# Side-chain swaps in a minibinder against a PAS/PAC sensor hybrid histidine kinase

The target is a PAS/PAC sensor hybrid histidine kinase from *Caballeronia humi*.

Target sequence: MHGGKVTGASDGVGMGARFIVTLPTTRAAATENADPTEPAKQPVRRLRVLVVDDNHDAAESLAMILHEHEVQCAFDGEAALAKAEEFHPDVVILDIGLPGINGYELARRLRALPVTANAVLAALSGFGAPEDRARSSEAGCEQHFVKPVNPQTLIDFLRDNATKLTL

Starting binder sequence: SPPPPFTAAEMREIARQAYEIALRYRDERRPFFKPARAGGRWYLALIYREGGEWVVDVIKSAEHLRRLRRLYRRLRQ

Structure prediction before any mutation:
């Protein structure tokens, strides 16, 4: 860290903050400690990921975080079913609290569709009690994430599934 | 109502993470997103090069996110 600089400023209420980072010029010192917490795990292949969330900004933010994959968004259950037929997703990340067709019902319908019968389904929920997790599992979800979800957890989840699906 | 600015403690938390991200990805020339944590919450950050420095823009509002999405698309070209 010595020899580098970080300066930060808030842009005011509602705008977040900007940080300017200047790294030390000594390459050997800067790279001496290879980062064990960011393993050189790369997706073996890009997955087709369908994100289902009625909150448009939430869905689009997740798509940006998952940019190494092919990501499409659907903003309700009916759109999700239609896109699944067209997109053939490998993974569906679906919000349980959808209006109309709720996420448990969506998961069951996705399991009934031939194109998504074997897709990996992951639930996003505001609730993480054993009953909530059991409900998502019964609906066919392999994973249940409680909001607010750690974005790195989702990145790692996809990496692990890309490894399993790869040849 | 708009969210309050980051506190000084939160700014220090993010500054440390921004430095670690820049160091870890120093050879990356393309823009990318990474999470940052402050005050017990997760935030989305856009990271990109400008000149010989790294810029880390930490997003706190939907309006700011929309602007940074546009910037990301331009920089990715």
């Amino acid at each position: 860290m010595h020899g580098g600089k970080v300066t930060g400023a808030s842009d005011g209420v509602g705008m977040g903050a900007r940080f300017i980072v200047t790294l030390p010029t000594t390459r050997a010192a800067a790279t001496e400690n290879a980062d064990p917490t960011e393993p050189a795990k790369q997706p073996v292949r890009r997955l087709r990921v369908l994100v289902v969330d009625d909150n448009h900004d939430a869905a689009e933010s997740l798509a940006m975080i998952l940019h190494e994959h092919e990501v499409q968004c659907a903003f309700d259950g009916e759109a999700a079913l239609a896109k699944a037929e067209e997109f053939h997703p490998d993974v569906v990340i679906l919000d349980i609290g959808l209006p109309g067709i709720n996420g448990y019902e969506l998961a069951r319908r996705l399991r009934a569709l031939p194109v998504t019968a074997n897709a990996v389904l992951a639930a996003l929920s505001g609730f993480g009690a054993p009953e909530d997790r059991a409900r998502s599992s019964e609906a066919g979800c392999e994973q249940h994430f409680v909001k607010p979800v750690n974005p790195q957890t989702l990145i790692d989840f996809l990496r692990d599934n890309a490894t399993k699906l790869t040849l | 109502s708009p969210p309050p600015p980051f506190t000084a403690a939160e700014m220090r938390e993010i500054a440390r993470q921004a430095y670690e991200i820049a160091l870890r990805y120093r050879d990356e020339r393309r823009p990318f997103f990474k999470p940052a944590r402050a005050g017990g919450r997760w935030y989305l950050a856009l990271i990109y090069r400008e000149g010989g420095e790294w810029v880390v823009d930490v997003i706190k509002s939907a309006e700011h996110l929309r602007r940074l999405r546009r910037l990301y698309r331009r920089l990715r070209q």

Every structure and every effect on binding described here comes from computation, not from measurement.

## Step 1: A18E + Y25D + F33L

With A18E + Y25D + F33L, predicted affinity is far lower, and the starting design remains the parent sequence. In the parent, the binder's first helix sets Ala18 against target Phe19, while Tyr25 hydrogen-bonds to target Glu38. Phe33, on the binder's first strand, rests on target Met64.

The variant cannot be placed reliably, so its contacts are unknown. Glutamate beside an aromatic ring, aspartate facing another acid and a smaller hydrophobe at position 33 could each contribute.

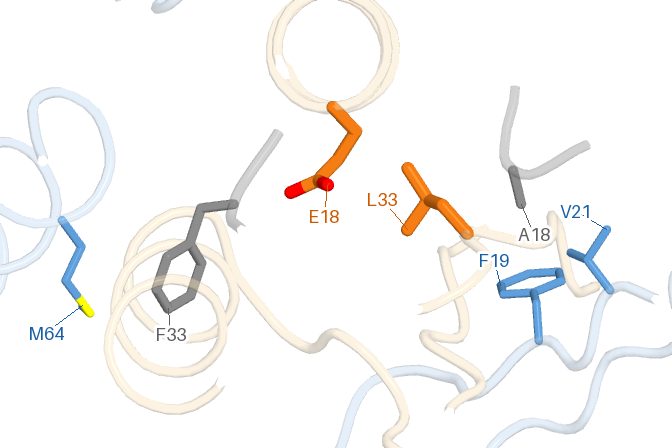
F33L and A18E are overlaid on the earlier pose near target Phe19, Val21 and Met64, with old side chains gray, new ones orange and target residues blue. These views use one predicted model apiece and draw its polar contacts as dashes; only those that persist from model to model count as bonds in the text.

## Step 2: A22N + V58I + R66Y

The swaps A22N + V58I + R66Y are predicted to weaken binding greatly and are dropped. Binder Ala22, in the first helix, lies against target Val21 and Leu23. Val58, on the third strand, pairs its backbone with target Ala17 and touches Phe19. Arg66, in the second helix, has no lasting contact.

No dependable model of this complex emerges. Polar asparagine may suit the hydrophobic patch poorly, or isoleucine may crowd the paired strands.

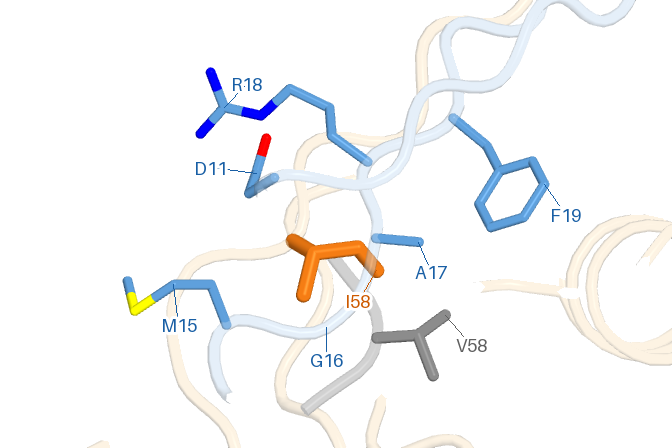
V58I is overlaid on the earlier pose beside target Ala17, Arg18 and Phe19.

## Step 3: L23R + L44P + V58A

Predicted affinity is higher with L23R + L44P + V58A, which becomes the parent sequence. On the binder's second strand, Leu44 touches only target Ile65, whereas Pro44 reaches both Met64 and Ile65. Ala58 gives up the contact with target Phe19 but keeps the backbone hydrogen bond to Ala17. In the first helix, Arg23 only grazes target Leu23, which the old leucine lies against. Binder Arg69 also loses target Glu60 and Met64.

Proline's compact ring may fit the target helix better, although the gain cannot be assigned to one swap.

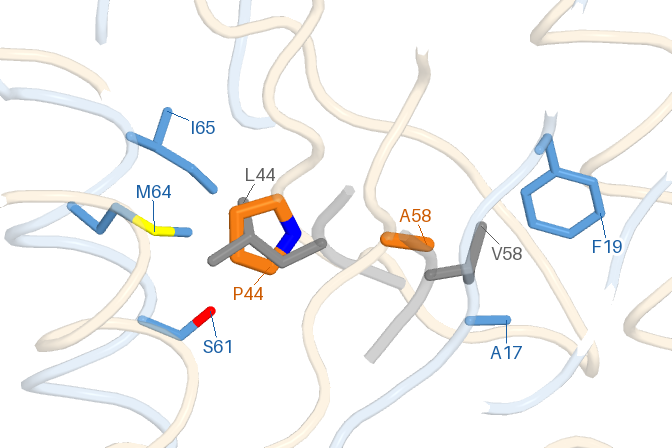
V58A and L44P are shown with target Ala17, Phe19, Met64 and Ile65.

## Step 4: D57R

D57R alone is predicted to strengthen binding and is carried forward. On the binder's third strand, Asp57 forms a salt bridge with target Arg18. Arg57 bridges to target Asp11 instead, while still lying against Arg18 despite their like charges. Binder Tyr48 loses its hydrogen bond to Arg18.

The longer, positive side chain seems to gain more from reaching Asp11 than it pays in repulsion. An existing salt bridge need not be the best use of a position.

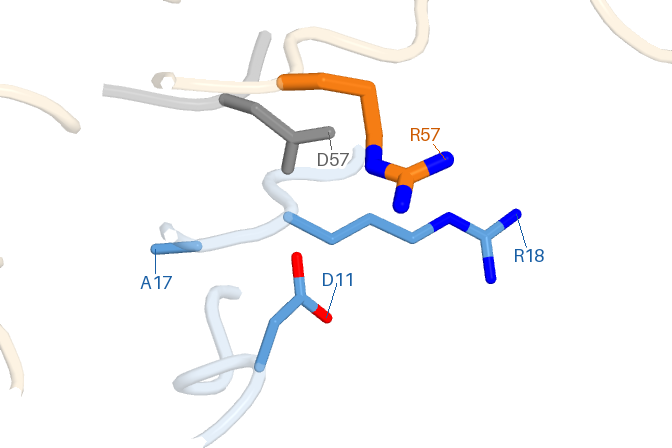
D57R is shown with target Asp11, Ala17 and Arg18.

## Step 5: E28R + E53Y + R57E

Combining E28R + E53Y + R57E lowers predicted affinity sharply, so the parent sequence stays. Binder loop position 28, previously without a steady partner, gains a salt bridge to target Glu38. On the third strand, Tyr53 touches target Ile20 just as glutamate does. Glu57 bridges to target Arg18 but brings negative charge close to Asp11. Binder Tyr19 loses target Val21.

Turning attraction to Asp11 into repulsion is a plausible cost, and the new salt bridges do not rescue the combination.

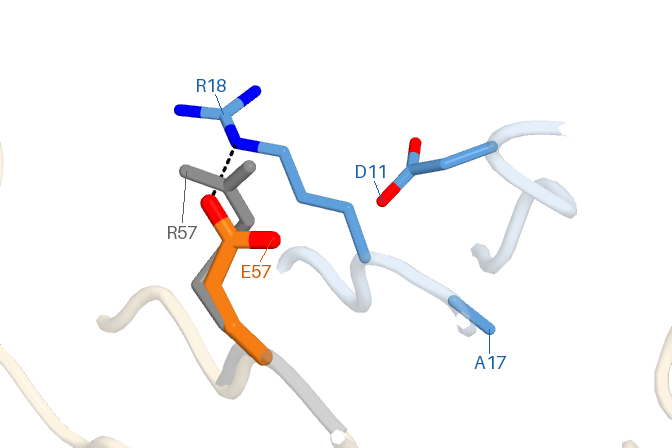
R57E is shown near target Asp11 and Arg18.

## Step 6: E28D + R41K + K60M

Binding is predicted to be much weaker with E28D + R41K + K60M, and none is kept. Arg41, on the binder's second strand, bridges to target Asp57 and hydrogen-bonds to target Ser61; lysine holds neither. In the binder's loops, Met60 settles on target Gly16, which Lys60 only brushes, and Asp28 barely reaches target Lys41. Binder Leu65 and Arg69 lose contacts with target His67.

Lysine preserves charge but lacks arginine's spread of hydrogen-bond donors, which may explain part of the loss.

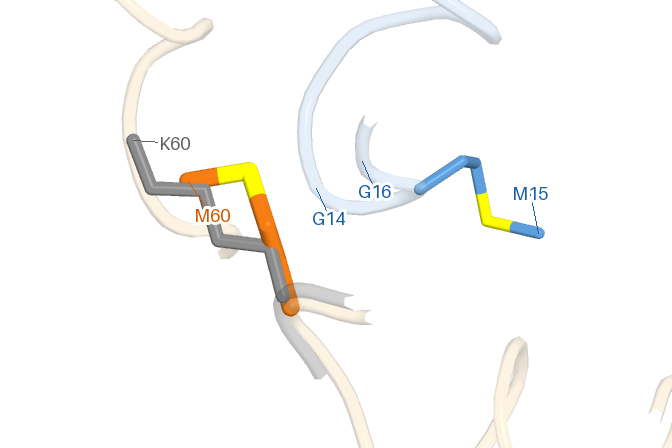
K60M is shown near target Gly14, Met15 and Gly16, with the old binder overlaid on the new pose.

## Step 7: H64K

The single swap H64K gives a far lower predicted affinity and is set aside. His64, in the binder's second helix, touches target Met15 and Gly16 and hydrogen-bonds to the Gly16 backbone. Lys64 retains only Met15.

Elsewhere, binder Arg41 loses its salt bridge to target Asp57 and Pro44 loses Met64, while Phe33, Pro35 and Pro44 pick up other contacts on that target helix. In this background, histidine may help hold the binder in position.

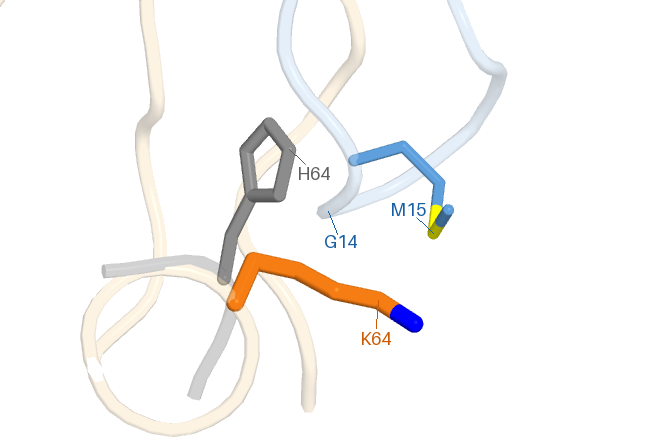
H64K is shown beside target Gly14 and Met15, with the old binder overlaid on the new pose.

## Step 8: R57E

On its own, R57E is predicted to weaken binding, and arginine stays. Binder Glu57 forms a salt bridge with target Arg18 in place of arginine's bridge to Asp11, and binder Arg67 loses target Met15.

Both acids tried here pair with Arg18 and both do worse than arginine, which suggests Asp11 is the more useful partner. The drop is smaller than in step 5, so the other swaps probably add to that loss.

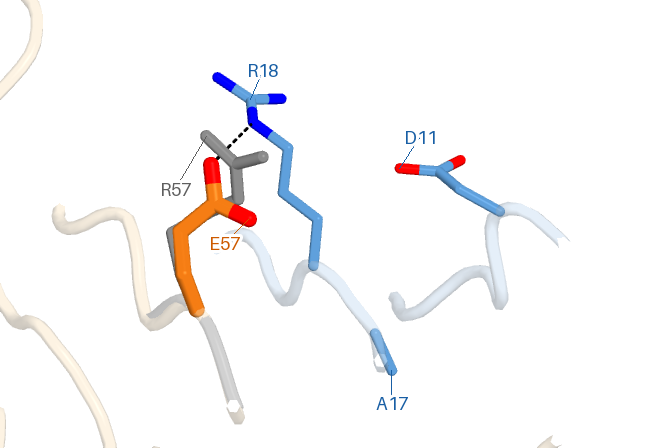
R57E is shown with target Asp11, Ala17 and Arg18.

## Step 9: R69L

Predicted affinity falls steeply with R69L, leaving the parent sequence unchanged. Arg69, in the binder's second helix, lies against target His67 and hydrogen-bonds to it, despite sitting near target Arg46. Leu69 finds no steady partner.

The binder shifts, breaking contacts between its Phe33, Pro35 and Arg41 and target His67, Pro151 and Asp57, respectively. Removing a like-charge clash apparently does not make up for losing a polar anchor.

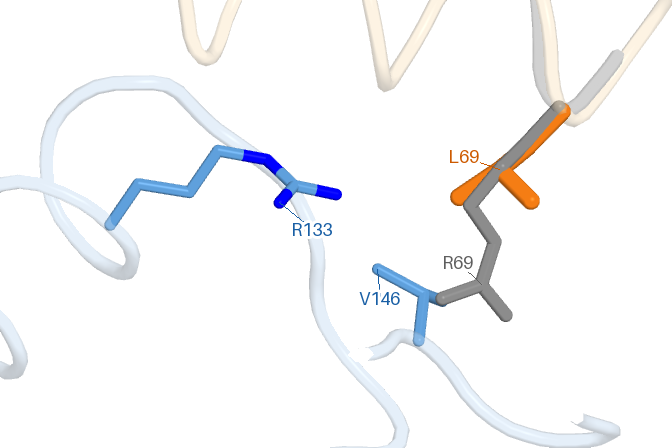
R69L is shown with target Arg133 and Val146, with the old binder overlaid on the new pose.

## Step 10: E53Y

E53Y leaves predicted affinity essentially unchanged and is not adopted. On the binder's third strand, Glu53 touches target Ile20, and tyrosine extends that contact to Thr22. Binder Arg24 gains a salt bridge to target Asp35.

The additional contacts bring no clear benefit, suggesting a tolerant site. Tyrosine alone does not account for step 5.

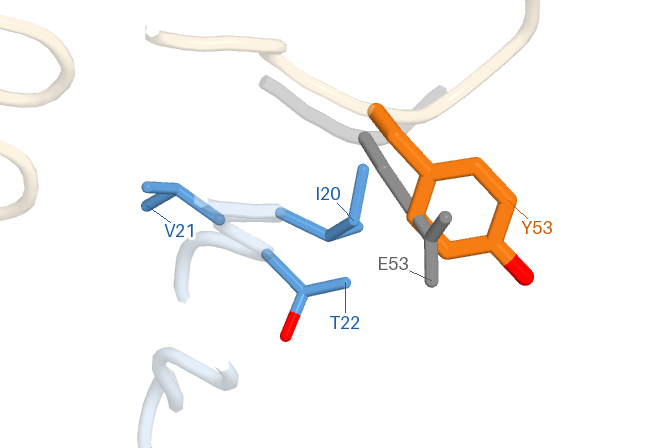
E53Y is shown beside target Ile20, Val21 and Thr22.

## Step 11: H64K + L65R + Y72F

Together, H64K + L65R + Y72F are predicted to strengthen binding, giving a new parent sequence. All three lie in the binder's second helix. Leu65 touches target Met64 and His67; Arg65 keeps Met64 and adds a salt bridge to target Asp57 and a hydrogen bond to Ser61. Phe72 rests on target His67, where tyrosine has no stable contact.

Lys64 trades target Met15 and Gly16 for Gly14 and a hydrogen bond to the Val13 backbone. Binder Pro2 and Pro3 release that loop, while Phe33 and Pro35 gain contacts with target Met64, His67 and Ile65.

H64K is costly alone, so its companions probably either offset that cost or reposition the helix to suit lysine. Their separate contributions are unknown.

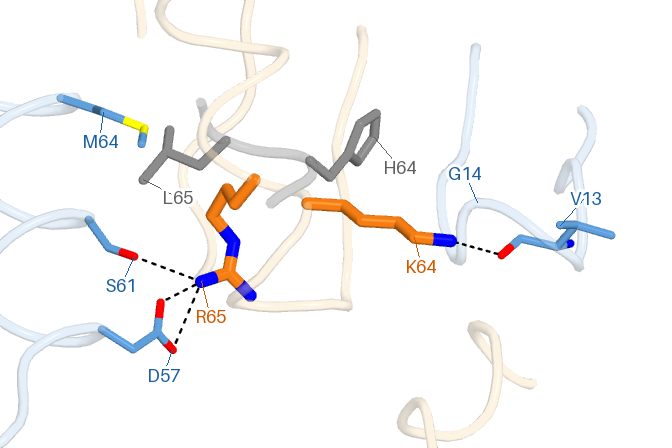
L65R and H64K are shown with target Val13, Gly14, Asp57, Ser61 and Met64, with the old binder overlaid on the new pose.

## Step 12: P5R + A15R + P44L

P5R + A15R + P44L brings a large fall in predicted affinity and is discarded. In the parent, binder Pro5 in the opening loop touches target Met15, Ala15 in the first helix touches Phe19, and Pro44 meets Ser61, Met64 and Ile65.

The variant has no trustworthy pose. Arginine may be too bulky and polar beside Phe19. Leu44 is compatible with a pose in the starting design, so the reversal is not clearly responsible.

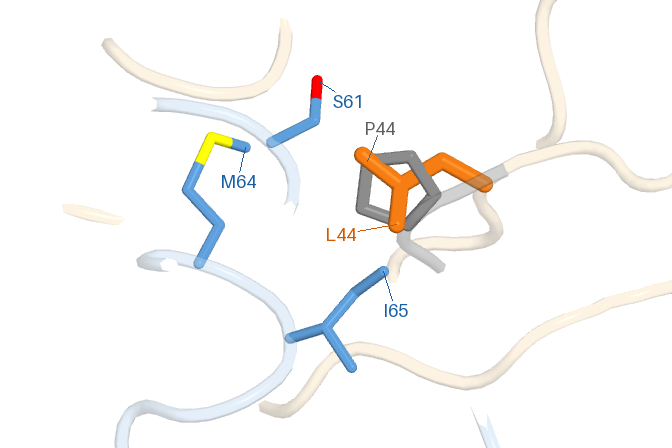
P44L is shown with target Ser61, Met64 and Ile65.

## Step 13: Y25A + R26P + A62S

Predicted affinity is lower for Y25A + R26P + A62S, so the parent sequence stands. Arg26, just after the binder's first helix, lies on target Leu23 and hydrogen-bonds to the Pro24 backbone. Proline does neither and only skims target Asn33. Ala25 gains a backbone hydrogen bond to Asn33, replacing tyrosine's faint contacts with Glu38 and Gln152. In the second helix, Ser62 loosens alanine's contact with target Asp57.

Losing Arg26's hold is a plausible cause, and a new bridge from binder Arg29 to target Glu38 does not compensate.

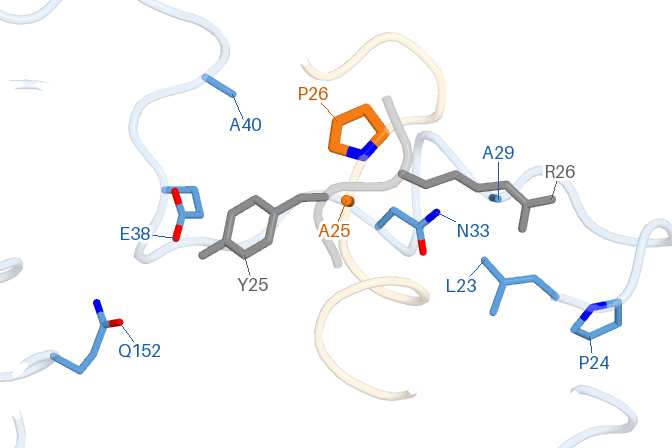
R26P and Y25A are shown near target Leu23, Pro24, Asn33 and Glu38.

## Step 14: Y43H

Y43H is predicted to weaken binding severely and is not kept. Tyr43, on the binder's second strand, makes only marginal contact with target Ile65, yet the variant cannot be placed with confidence.

The contacts do not explain this. Tyrosine may support the binder's own fold.

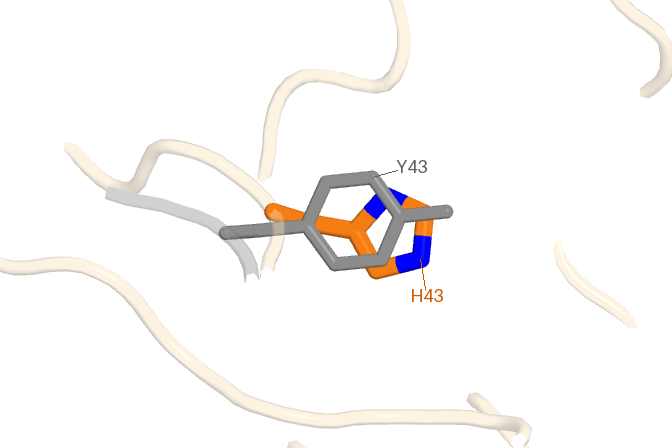
Y43H is overlaid on the earlier pose, with no target residue close enough to draw.

## Step 15: A15G + R41Q + E53R

Predicted affinity holds about level with A15G + R41Q + E53R, and the parent sequence is retained. Binder Gly15 only grazes target Val6 and Phe19, where alanine rests on Phe19. Gln41 loses the salt bridge to target Asp57. Arg53 keeps target Ile20 but loses glutamate's hydrogen bond to Thr22.

Arg41 thus looks dispensable in this background, perhaps because binder Arg65 can also serve Asp57.

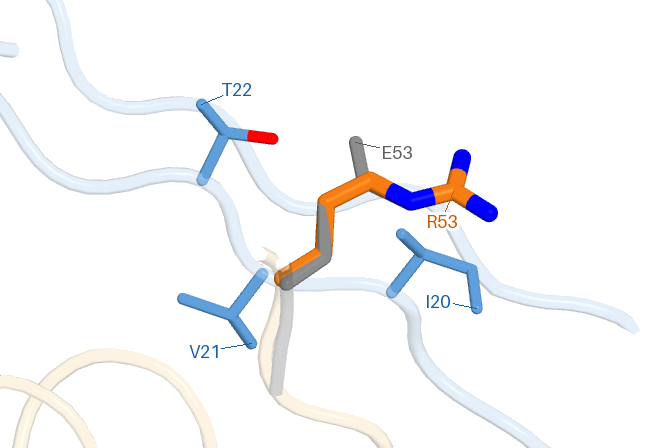
E53R is shown beside target Ile20, Val21 and Thr22.

## The resulting design

The best design is that of step 11, carrying L23R + L44P + D57R + V58A + H64K + L65R + Y72F. Its predicted affinity is far higher than the starting design's, and its interface is modelled with confidence.

Final binder sequence: SPPPPFTAAEMREIARQAYEIARRYRDERRPFFKPARAGGRWYPALIYREGGEWVVRAIKSAEKRRRLRRLFRRLRQ

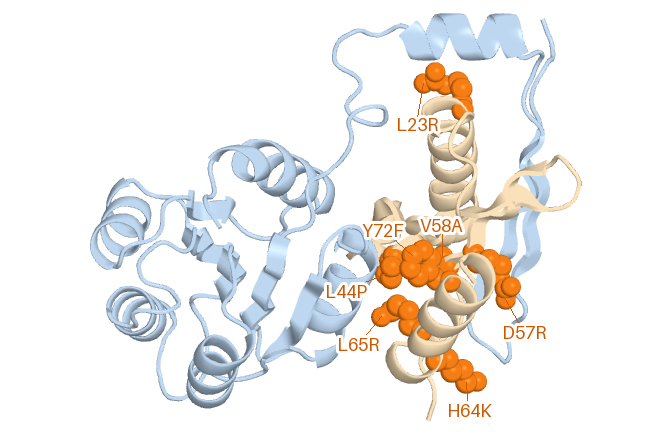
The whole final complex shows the target in pale blue and the binder in pale orange, with side chains that differ from the start as orange spheres.

## What this target wants

The predictions favor a binder strand whose backbone, at Trp54, Val56 and Ala58, pairs with target Val21, Phe19 and Ala17. Beside it, nonpolar residues cover target Phe19, Val21 and Leu23: binder Met11, Ile14 and the small side chains at 15, 18 and 22. Arg26 holds the target backbone at Pro24.

A second patch, target Met64, Ile65, His67 and Pro151, takes the rings of binder Phe33, Pro35, Trp42, Pro44 and Phe72, while Arg65 answers target Asp57 and Ser61. Arginine is favored over acids at binder position 57, although its bridge to Asp11 is absent from the final model, where binder Glu50 pairs with target Arg18. Position 53 appears flexible.

The predictions argue against Y43H, and against R69L or H64K alone in the background tested. Large or polar side chains at 15, 18 and 22 also look risky, though these are tested only in combination.